# Nanobody mutations against a Thiodictyon peptidase

The target is a peptidase from Thiodictyon, possibly a single domain of it.

Target sequence: MTDHTPADTDCSRQEPYALQVLGEEMAPEFPHGCIVIVAPGDRRDPGSYVFAQVAGVRWFRKYVRDPQGAEYLIAEHPDYPPISLAGRDWDVLGVIVQRNIRRRIKHYP

Starting nanobody, numbered sequentially rather than by an antibody scheme: QVQLVESGGGLVQAGGSLRLSCAASGRTSSNEAMGWFRQAPGKEREFVAAIIWDGGRTYYADSVKGRFTISRDNAKNTVYLQMNSLKPEDTAVYYCAAHEPEYGTIIIDLGQYYWGQGTQVTVSS

In silico complex, binder last:
């Protein structure tokens, strides 16, 4: 009955949900057309794949930290430059826990 | 805030063509994705086609490749779906969809789409 305006944020998702990946940015690990399952939350484990928001723009990327502790979002495809998180307004929206390529499923910790 | 109004649905014989239109108002960023989904009675809503503003890249479900073409008229803020060689299996309510959050990675996120009211397409054999 009462409808809250969902247009202002998606941070309130509490259950795993599916995203379909288009394009080559996360290839070869996440090829065009694959389905990923996002577990909502703000976990920031280095090496994990995240759905994140950086200055209002949403990204599916790998979260990494360099030896000095600096944080980046990196693409799997080498032609796409790293996104530095230093000094940026950013949040993790969730962590990728599954990839589905047609009927082949890979689980991510 | 995006509002979407579909038009162009109707009854058509198998082998025929229809052109669906979706007029968008309140649309923002050039990085938006817009698309078409369809839902037949008793089935889940399924992806049909999408167009990405950046470079005008298009994506299609396998079941419609070669028969359907998605296009965009930026001046009219309208997305089109040209449907050729229609089959009875294409019978469904067709929904235009757009999402407001800006995406740097090209993805389909069904929970973030704004939906139109739908337009019925019926393909008779």
């Amino acid at each position: 009955m009462t409808d809250h305006t969902p247009a202002d944020t998606d941070c309130s998702r509490q259950e795993p949900y599916a995203l379909q990946v288009l394009g080559e940015e996360m290839a070869p690990e996440f090829p065009h057309g694959c389905i990923v399952i996002v577990a909502p939350g703000d976990r920031r484990d280095p090496g994990s794949y995240v759905f994140a928001q950086v200055a209002g723009v949403r990204w599916f990327r790998k979260y990494v930290r360099d030896p000095q502790g600096a944080e980046y979002l990196i693409a799997e495809h080498p032609d796409y430059p790293p996104i530095s998180l230093a000094g940026r307004d950013w949040d993790v929206l969730g962590v990728i826990v599954q990839r589905n390529i047609r009927r082949r499923i890979k689980h991510y910790p | 805030q995006v509002q979407l109004v579909e038009s162009g649905g109707g009854l058509v014989q198998a082998g025929g063509s229809l052109r669906l239109s979706c007029a968008a108002s309140g649309r923002t960023s050039s990085n938006e994705a817009m698309g078409w989904f369809r839902q037949a009675p008793g089935k889940e809503r399924e992806f049909v086609a999408a167009i990405i503003w950046d470079g005008g890249r298009t994506y299609y479900a396998d079941s419609v490749k070669g028969r359907f073409t998605i296009s965009r008229d930026n001046a009219k803020n309208t997305v089109y779906l040209q449907m050729n060689s229609l089959k009875p299996e294409d019978t469904a309510v067709y929904y235009c969809a757009a999402h407001e959050p800006e995406y740097g990675t090209i993805i389909i996120d069904l929970g973030q789409y704004y939906w139109g009211q739908g337009t019925q397409v019926t393909v008779s054999s």

All structures and binding effects here were computed from modelled interfaces, not measured.

## Round 1: Asp109 to Val

Nanobody Asp109, in CDR3, had no assignable contacts, because the model could not place the starting design reliably. With valine, predicted binding was weaker. Placement remained uncertain, so contacts offered no explanation, and the start stayed the incumbent.

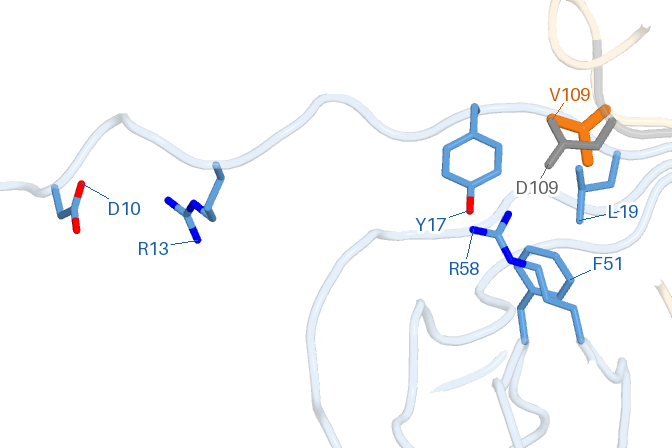
Asp109 to Val with target Tyr17, Leu19 and Phe51, showing the old side chain in gray, the new in orange and target residues in blue. Throughout, dashed lines are the polar contacts of just the one model drawn; the text counts only contacts that most of the models share.

## Round 2: Pro101 to Gly, Ile107 to Val, Asp109 to Asn

These CDR3 mutations were also made on the unplaced start. Predicted affinity increased greatly, and the variant became the incumbent. Val107 packed against target Leu19 and Phe60, and Asn109 against target Tyr17 and Leu19, while Gly101 had no consistent partner. Freeing the backbone or removing a charge beside hydrophobic residues may have helped, but no mutation could be credited alone.

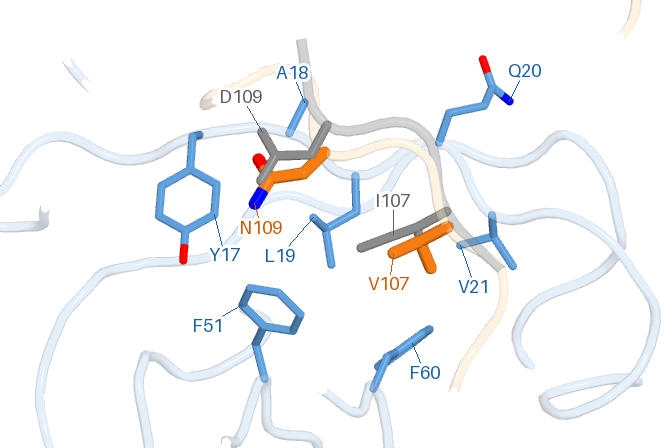
Asp109 to Asn and Ile107 to Val with target Tyr17, Leu19 and Phe60.

## Round 3: Gly104 to Arg, Val107 to Ala, Gly111 to Leu

In CDR3, Gly104 made a backbone hydrogen bond with target Arg58, Val107 touched target Leu19 and Phe60, and Gly111 grazed target Tyr17 and Ala18. The combination was predicted to be very harmful. No reliable pose remained, perhaps because side chains crowded the glycine sites or alanine gave up hydrophobic packing.

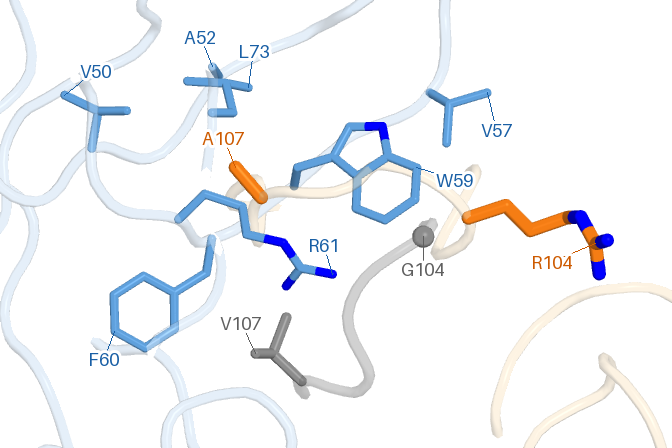
Gly104 to Arg and Val107 to Ala with target Val57, Trp59 and Phe60.

## Round 4: Asn109 to Met

The incumbent's Asn109 rested on target Tyr17 and Leu19. Methionine made predicted binding weaker. It kept those partners, but framework Phe47 lost target Gln20 and CDR2 Tyr59 lost target His32. The longer side chain may have shifted how the nanobody sat.

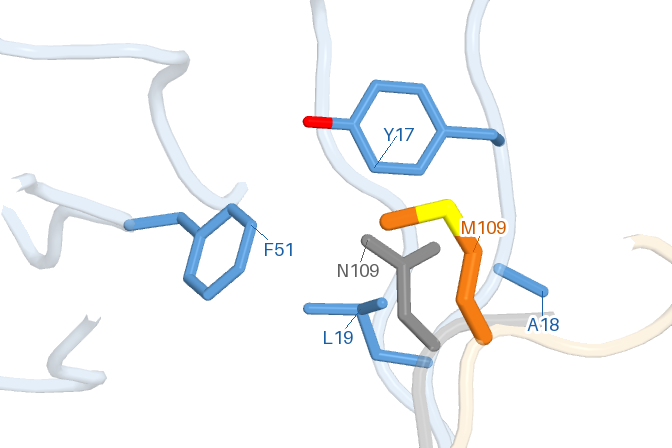
Asn109 to Met with target Tyr17 and Leu19.

## Round 5: Ile106 to Val

Ile106, in CDR3, packed against target loop residue Leu22 and formed a backbone hydrogen bond with it. Predicted affinity increased, and Val106 joined the incumbent. Both interactions persisted, so the contacts did not explain the gain, though the smaller branched side chain may have fitted more easily.

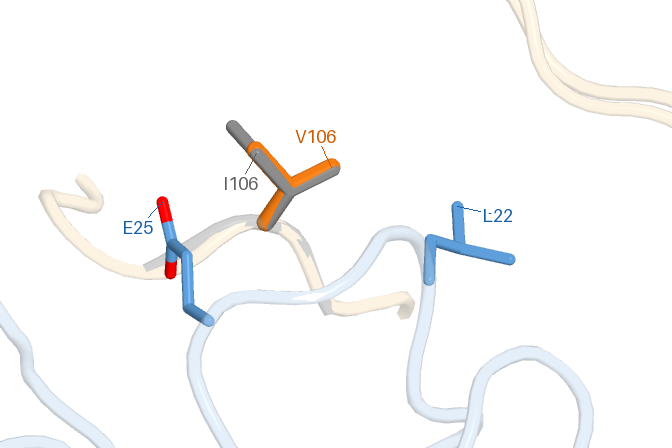
Ile106 to Val with target Leu22 and Glu25.

## Round 6: Tyr103 to Thr

CDR3's Tyr103 lay against target Phe51 and Arg58 and hydrogen-bonded to the latter. By the model, the threonine variant was much less likely to bind. It had no dependable pose, probably because a short side chain could not replace the ring's broad contact with the phenyl and guanidinium groups.

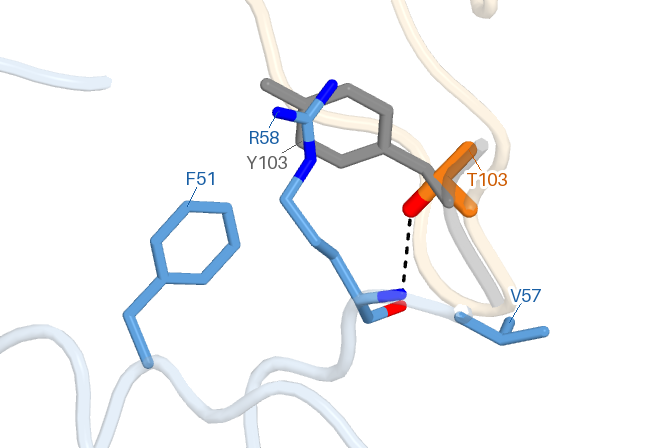
Tyr103 to Thr with target Phe51, Val57 and Arg58.

## Round 7: Gly101 to Val, Gln112 to Glu

Within CDR3, Gly101 had no lasting contact and Gln112 hydrogen-bonded to target Arg58. Predicted binding was stronger, and both mutations entered the incumbent.

Val101 packed on Arg58, and Glu112 formed a salt bridge with it. Nanobody Thr105 gained hydrogen bonds to target Glu25 and the Arg58 backbone, and Val107 reached target Phe51. The Phe47 contact with target Gln20, the Tyr103 hydrogen bond and the Asn109 contact with target Tyr17 disappeared. Engaging both the arginine's charge and its aliphatic stem plausibly helped, though neither mutation was tested alone.

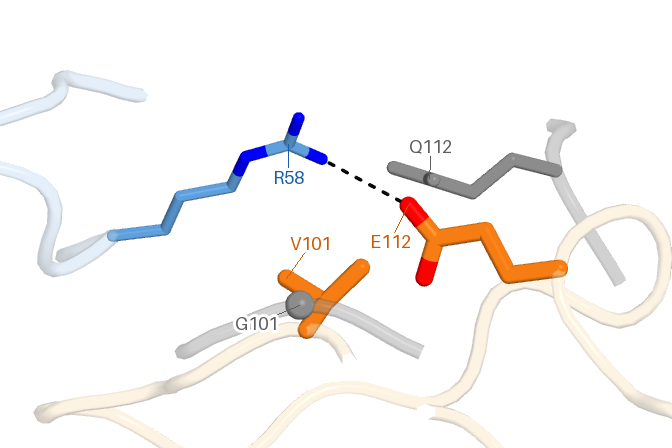
Gln112 to Glu and Gly101 to Val with target Arg58.

## Round 8: Ile108 to Phe

Ile108, in CDR3, touched target Gln20 and Leu22 and made a backbone hydrogen bond with Gln20. Predicted affinity decreased sharply. Phenylalanine kept the bond and Leu22 but lost the Gln20 packing, and the contacts Thr105 and Val107 had just gained vanished. New ones at nanobody Phe47, Asn109 and Leu110 did not compensate, suggesting that the ring displaced the loop.

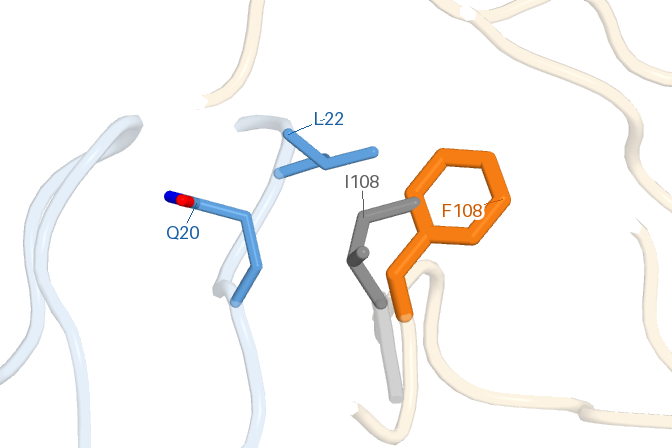
Ile108 to Phe with target Gln20 and Leu22.

## Round 9: Gly104 to Asn, Ile108 to Leu

The backbones of nanobody Gly104 and Ile108 bonded to target Arg58 and Gln20 respectively, and Ile108 also packed on Gln20 and Leu22. Together the mutations made predicted binding far weaker. The model could no longer place the nanobody with confidence. Losing either glycine's flexibility or isoleucine's strand-favoring branch could have been responsible.

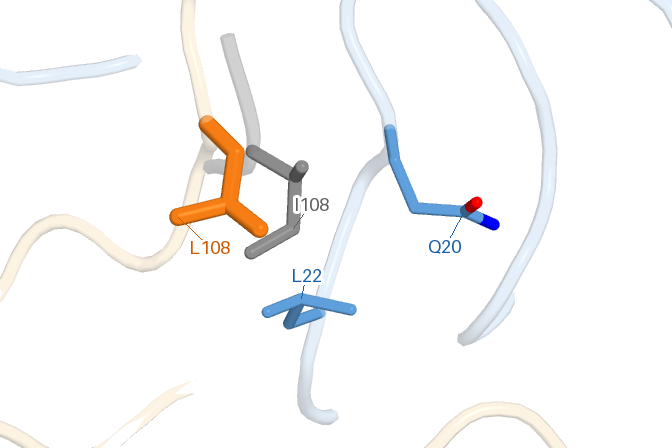
Ile108 to Leu with target Gln20 and Leu22.

## Round 10: Tyr103 to Thr, Ile108 to Phe

In the incumbent, Tyr103 covered target Phe51 and Arg58, while Ile108 met target Gln20 and Leu22. The pair was predicted to be severely harmful, as each had been separately. Thr103 only brushed target Val57 and Arg58, Phe108 lacked the Gln20 packing, and Thr105 lost its backbone bond to Arg58. Added contacts at nanobody Phe47, Tyr59 and Asn109 apparently could not offset a loosened CDR3.

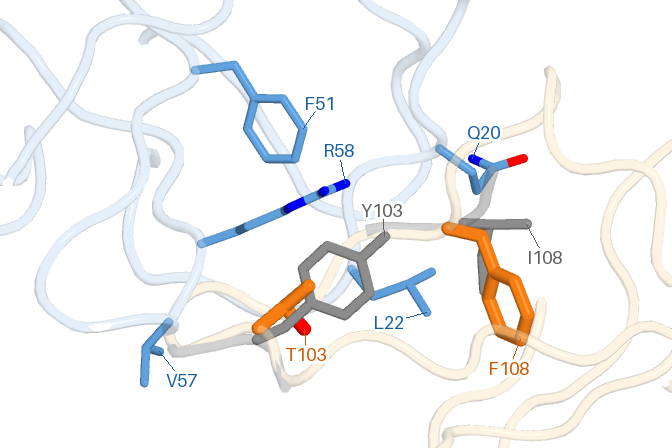
Ile108 to Phe and Tyr103 to Thr with target Gln20, Leu22, Phe51 and Arg58.

## Round 11: Tyr59 to Asp, Tyr103 to Trp

CDR2's Tyr59 sat on target Leu22 and Gly23, and CDR3's Tyr103 on target Phe51 and Arg58. This variant was far less likely to bind, by the model. No trustworthy pose emerged. Aspartate may have put a charge against a nonpolar surface, or tryptophan may have been too bulky.

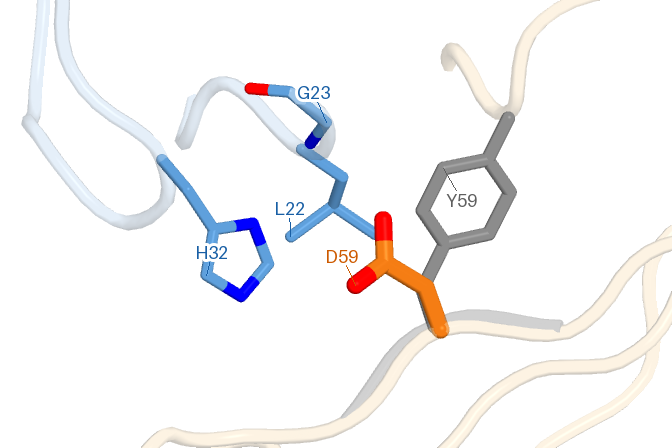
Tyr59 to Asp with target Leu22, Gly23 and His32.

## Round 12: Tyr113 to Leu

Tyr113, late in CDR3, made no persistent target contact. With leucine, predicted affinity decreased. Leu113 had no partner either, but Thr105 lost its bonds to target Glu25 and Arg58, Val107 traded target Phe51 for Val21 and Phe60, and Phe47 regained target Gln20. The tyrosine may have supported the loop from within the nanobody.

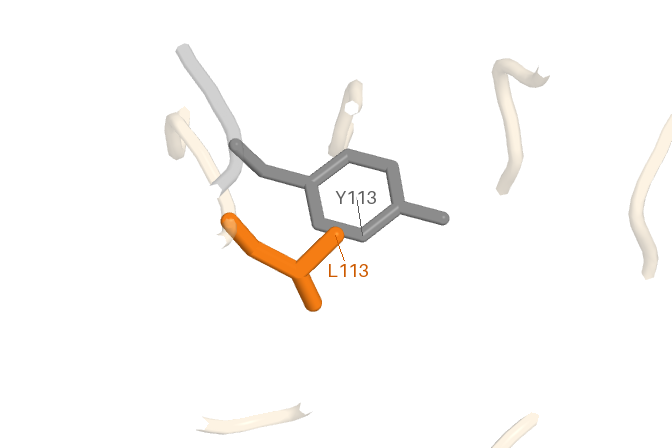
Tyr113 to Leu, with no target residue near enough to draw.

## Round 13: Gly104 to Val

Nanobody Gly104 bonded through its backbone to target Arg58. Valine alone was predicted to be highly harmful. The pose became unreliable, as with every replacement here, suggesting that the site lacked room for a side chain or needed backbone angles favored by glycine.

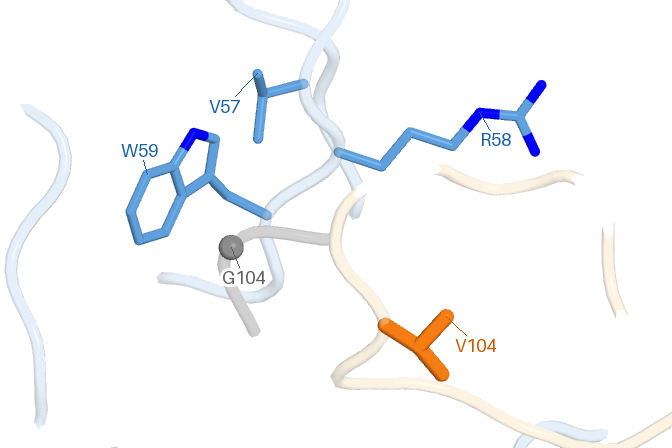
Gly104 to Val with target Val57, Arg58 and Trp59.

## Round 14: Gly104 to Leu, Thr105 to Phe

Nanobody Gly104 and Thr105 both made backbone bonds with target Arg58. Thr105 also hydrogen-bonded to target Glu25, Arg61 and the Phe60 backbone, and packed on Trp59 and Phe60. Predicted binding was much weaker, and no convincing pose was found. Phenylalanine removed a well-connected hydroxyl, but losing the glycine might have been enough by itself.

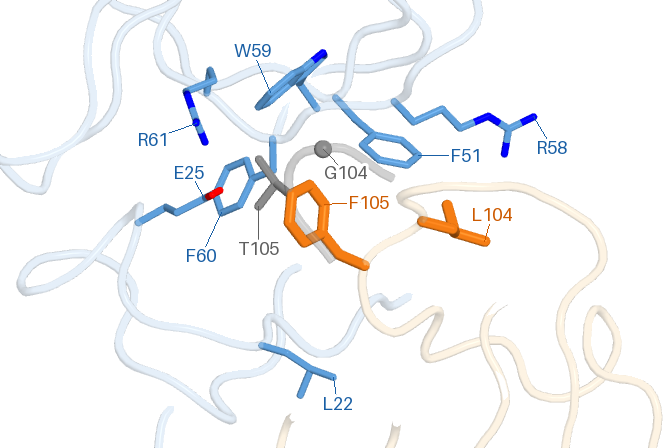
Thr105 to Phe and Gly104 to Leu with target Glu25, Arg58, Trp59, Phe60 and Arg61.

## Round 15: Asn109 to Ile

The incumbent's Asn109 now packed only on target Leu19. Isoleucine decreased predicted affinity steeply. It touched target Tyr17 and Phe51 as well as Leu19, so lost contacts were not the explanation. With the valine and methionine results, this suggested that a small, neutral polar residue suited the position better than a hydrophobic one.

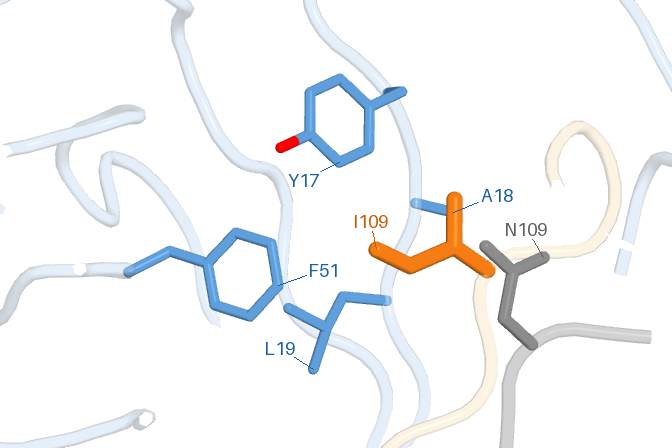
Asn109 to Ile with target Tyr17, Leu19 and Phe51.

## Round 16: Glu100 to Thr, Ile108 to Phe, Asn109 to Val

In CDR3, Glu100 had no regular partner, Ile108 engaged target Gln20 and Leu22, and Asn109 touched target Leu19. The model rated the variant much less likely to bind. It could not be positioned reliably. Phe108 and Val109 had each fared poorly before and probably contributed, while the effect of Thr100 remained unknown.

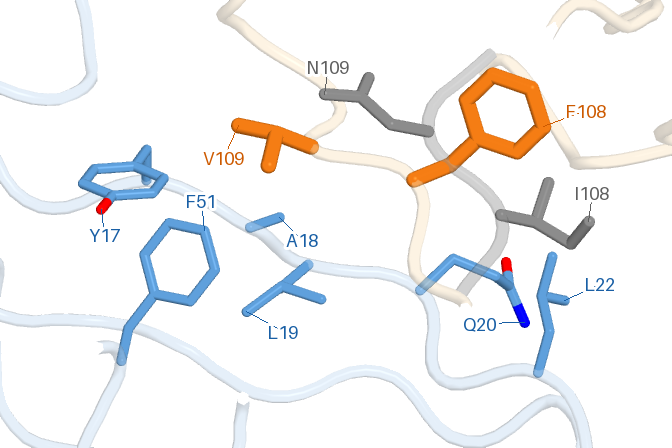
Ile108 to Phe and Asn109 to Val with target Leu19, Gln20 and Leu22.

## The final design

The round 7 incumbent was the best overall, with a confidently modelled interface and far stronger predicted binding than the start. It carried Pro101 to Val, Ile106 to Val, Ile107 to Val, Asp109 to Asn and Gln112 to Glu.

Final sequence: QVQLVESGGGLVQAGGSLRLSCAASGRTSSNEAMGWFRQAPGKEREFVAAIIWDGGRTYYADSVKGRFTISRDNAKNTVYLQMNSLKPEDTAVYYCAAHEVEYGTVVINLGEYYWGQGTQVTVSS

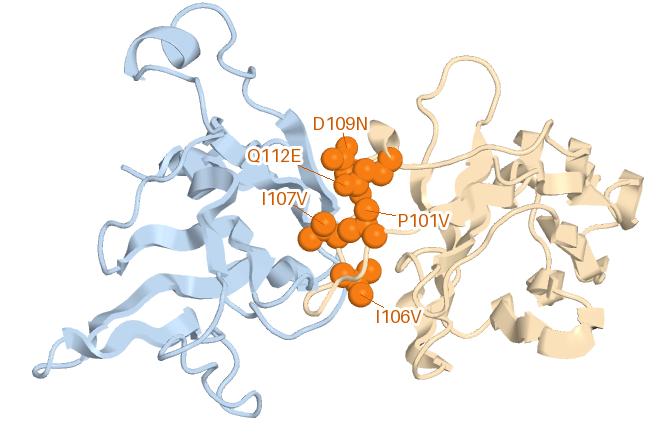
The whole final complex, with the target pale blue, the nanobody pale orange and side chains that differ from the start as orange spheres.

## What the predictions favored

The predictions favored a CDR3 whose backbone paired with target strand residues Gln20 and Arg58 and loop residue Leu22. Nanobody Val106, Val107 and Ile108 supplied branched hydrophobic packing across target Leu19, Gln20, Leu22 and Phe51, with neutral Asn109 alongside. Target Arg58 was best served by aromatic Tyr103, nonpolar Val101 and acidic Glu112 together. Gly104 left room for close approach, and small, polar Thr105 reached target Glu25, Phe60 and Arg61. Outside CDR3, aromatic Phe47 and Tyr59 covered target Leu22, and the backbone of framework Tyr60 bonded to target His32.

The predictions argued against a side chain at nanobody position 104, threonine at 103, phenylalanine at 108, hydrophobic residues at 109, and leucine in place of Tyr113, even though that position had no steady target contact.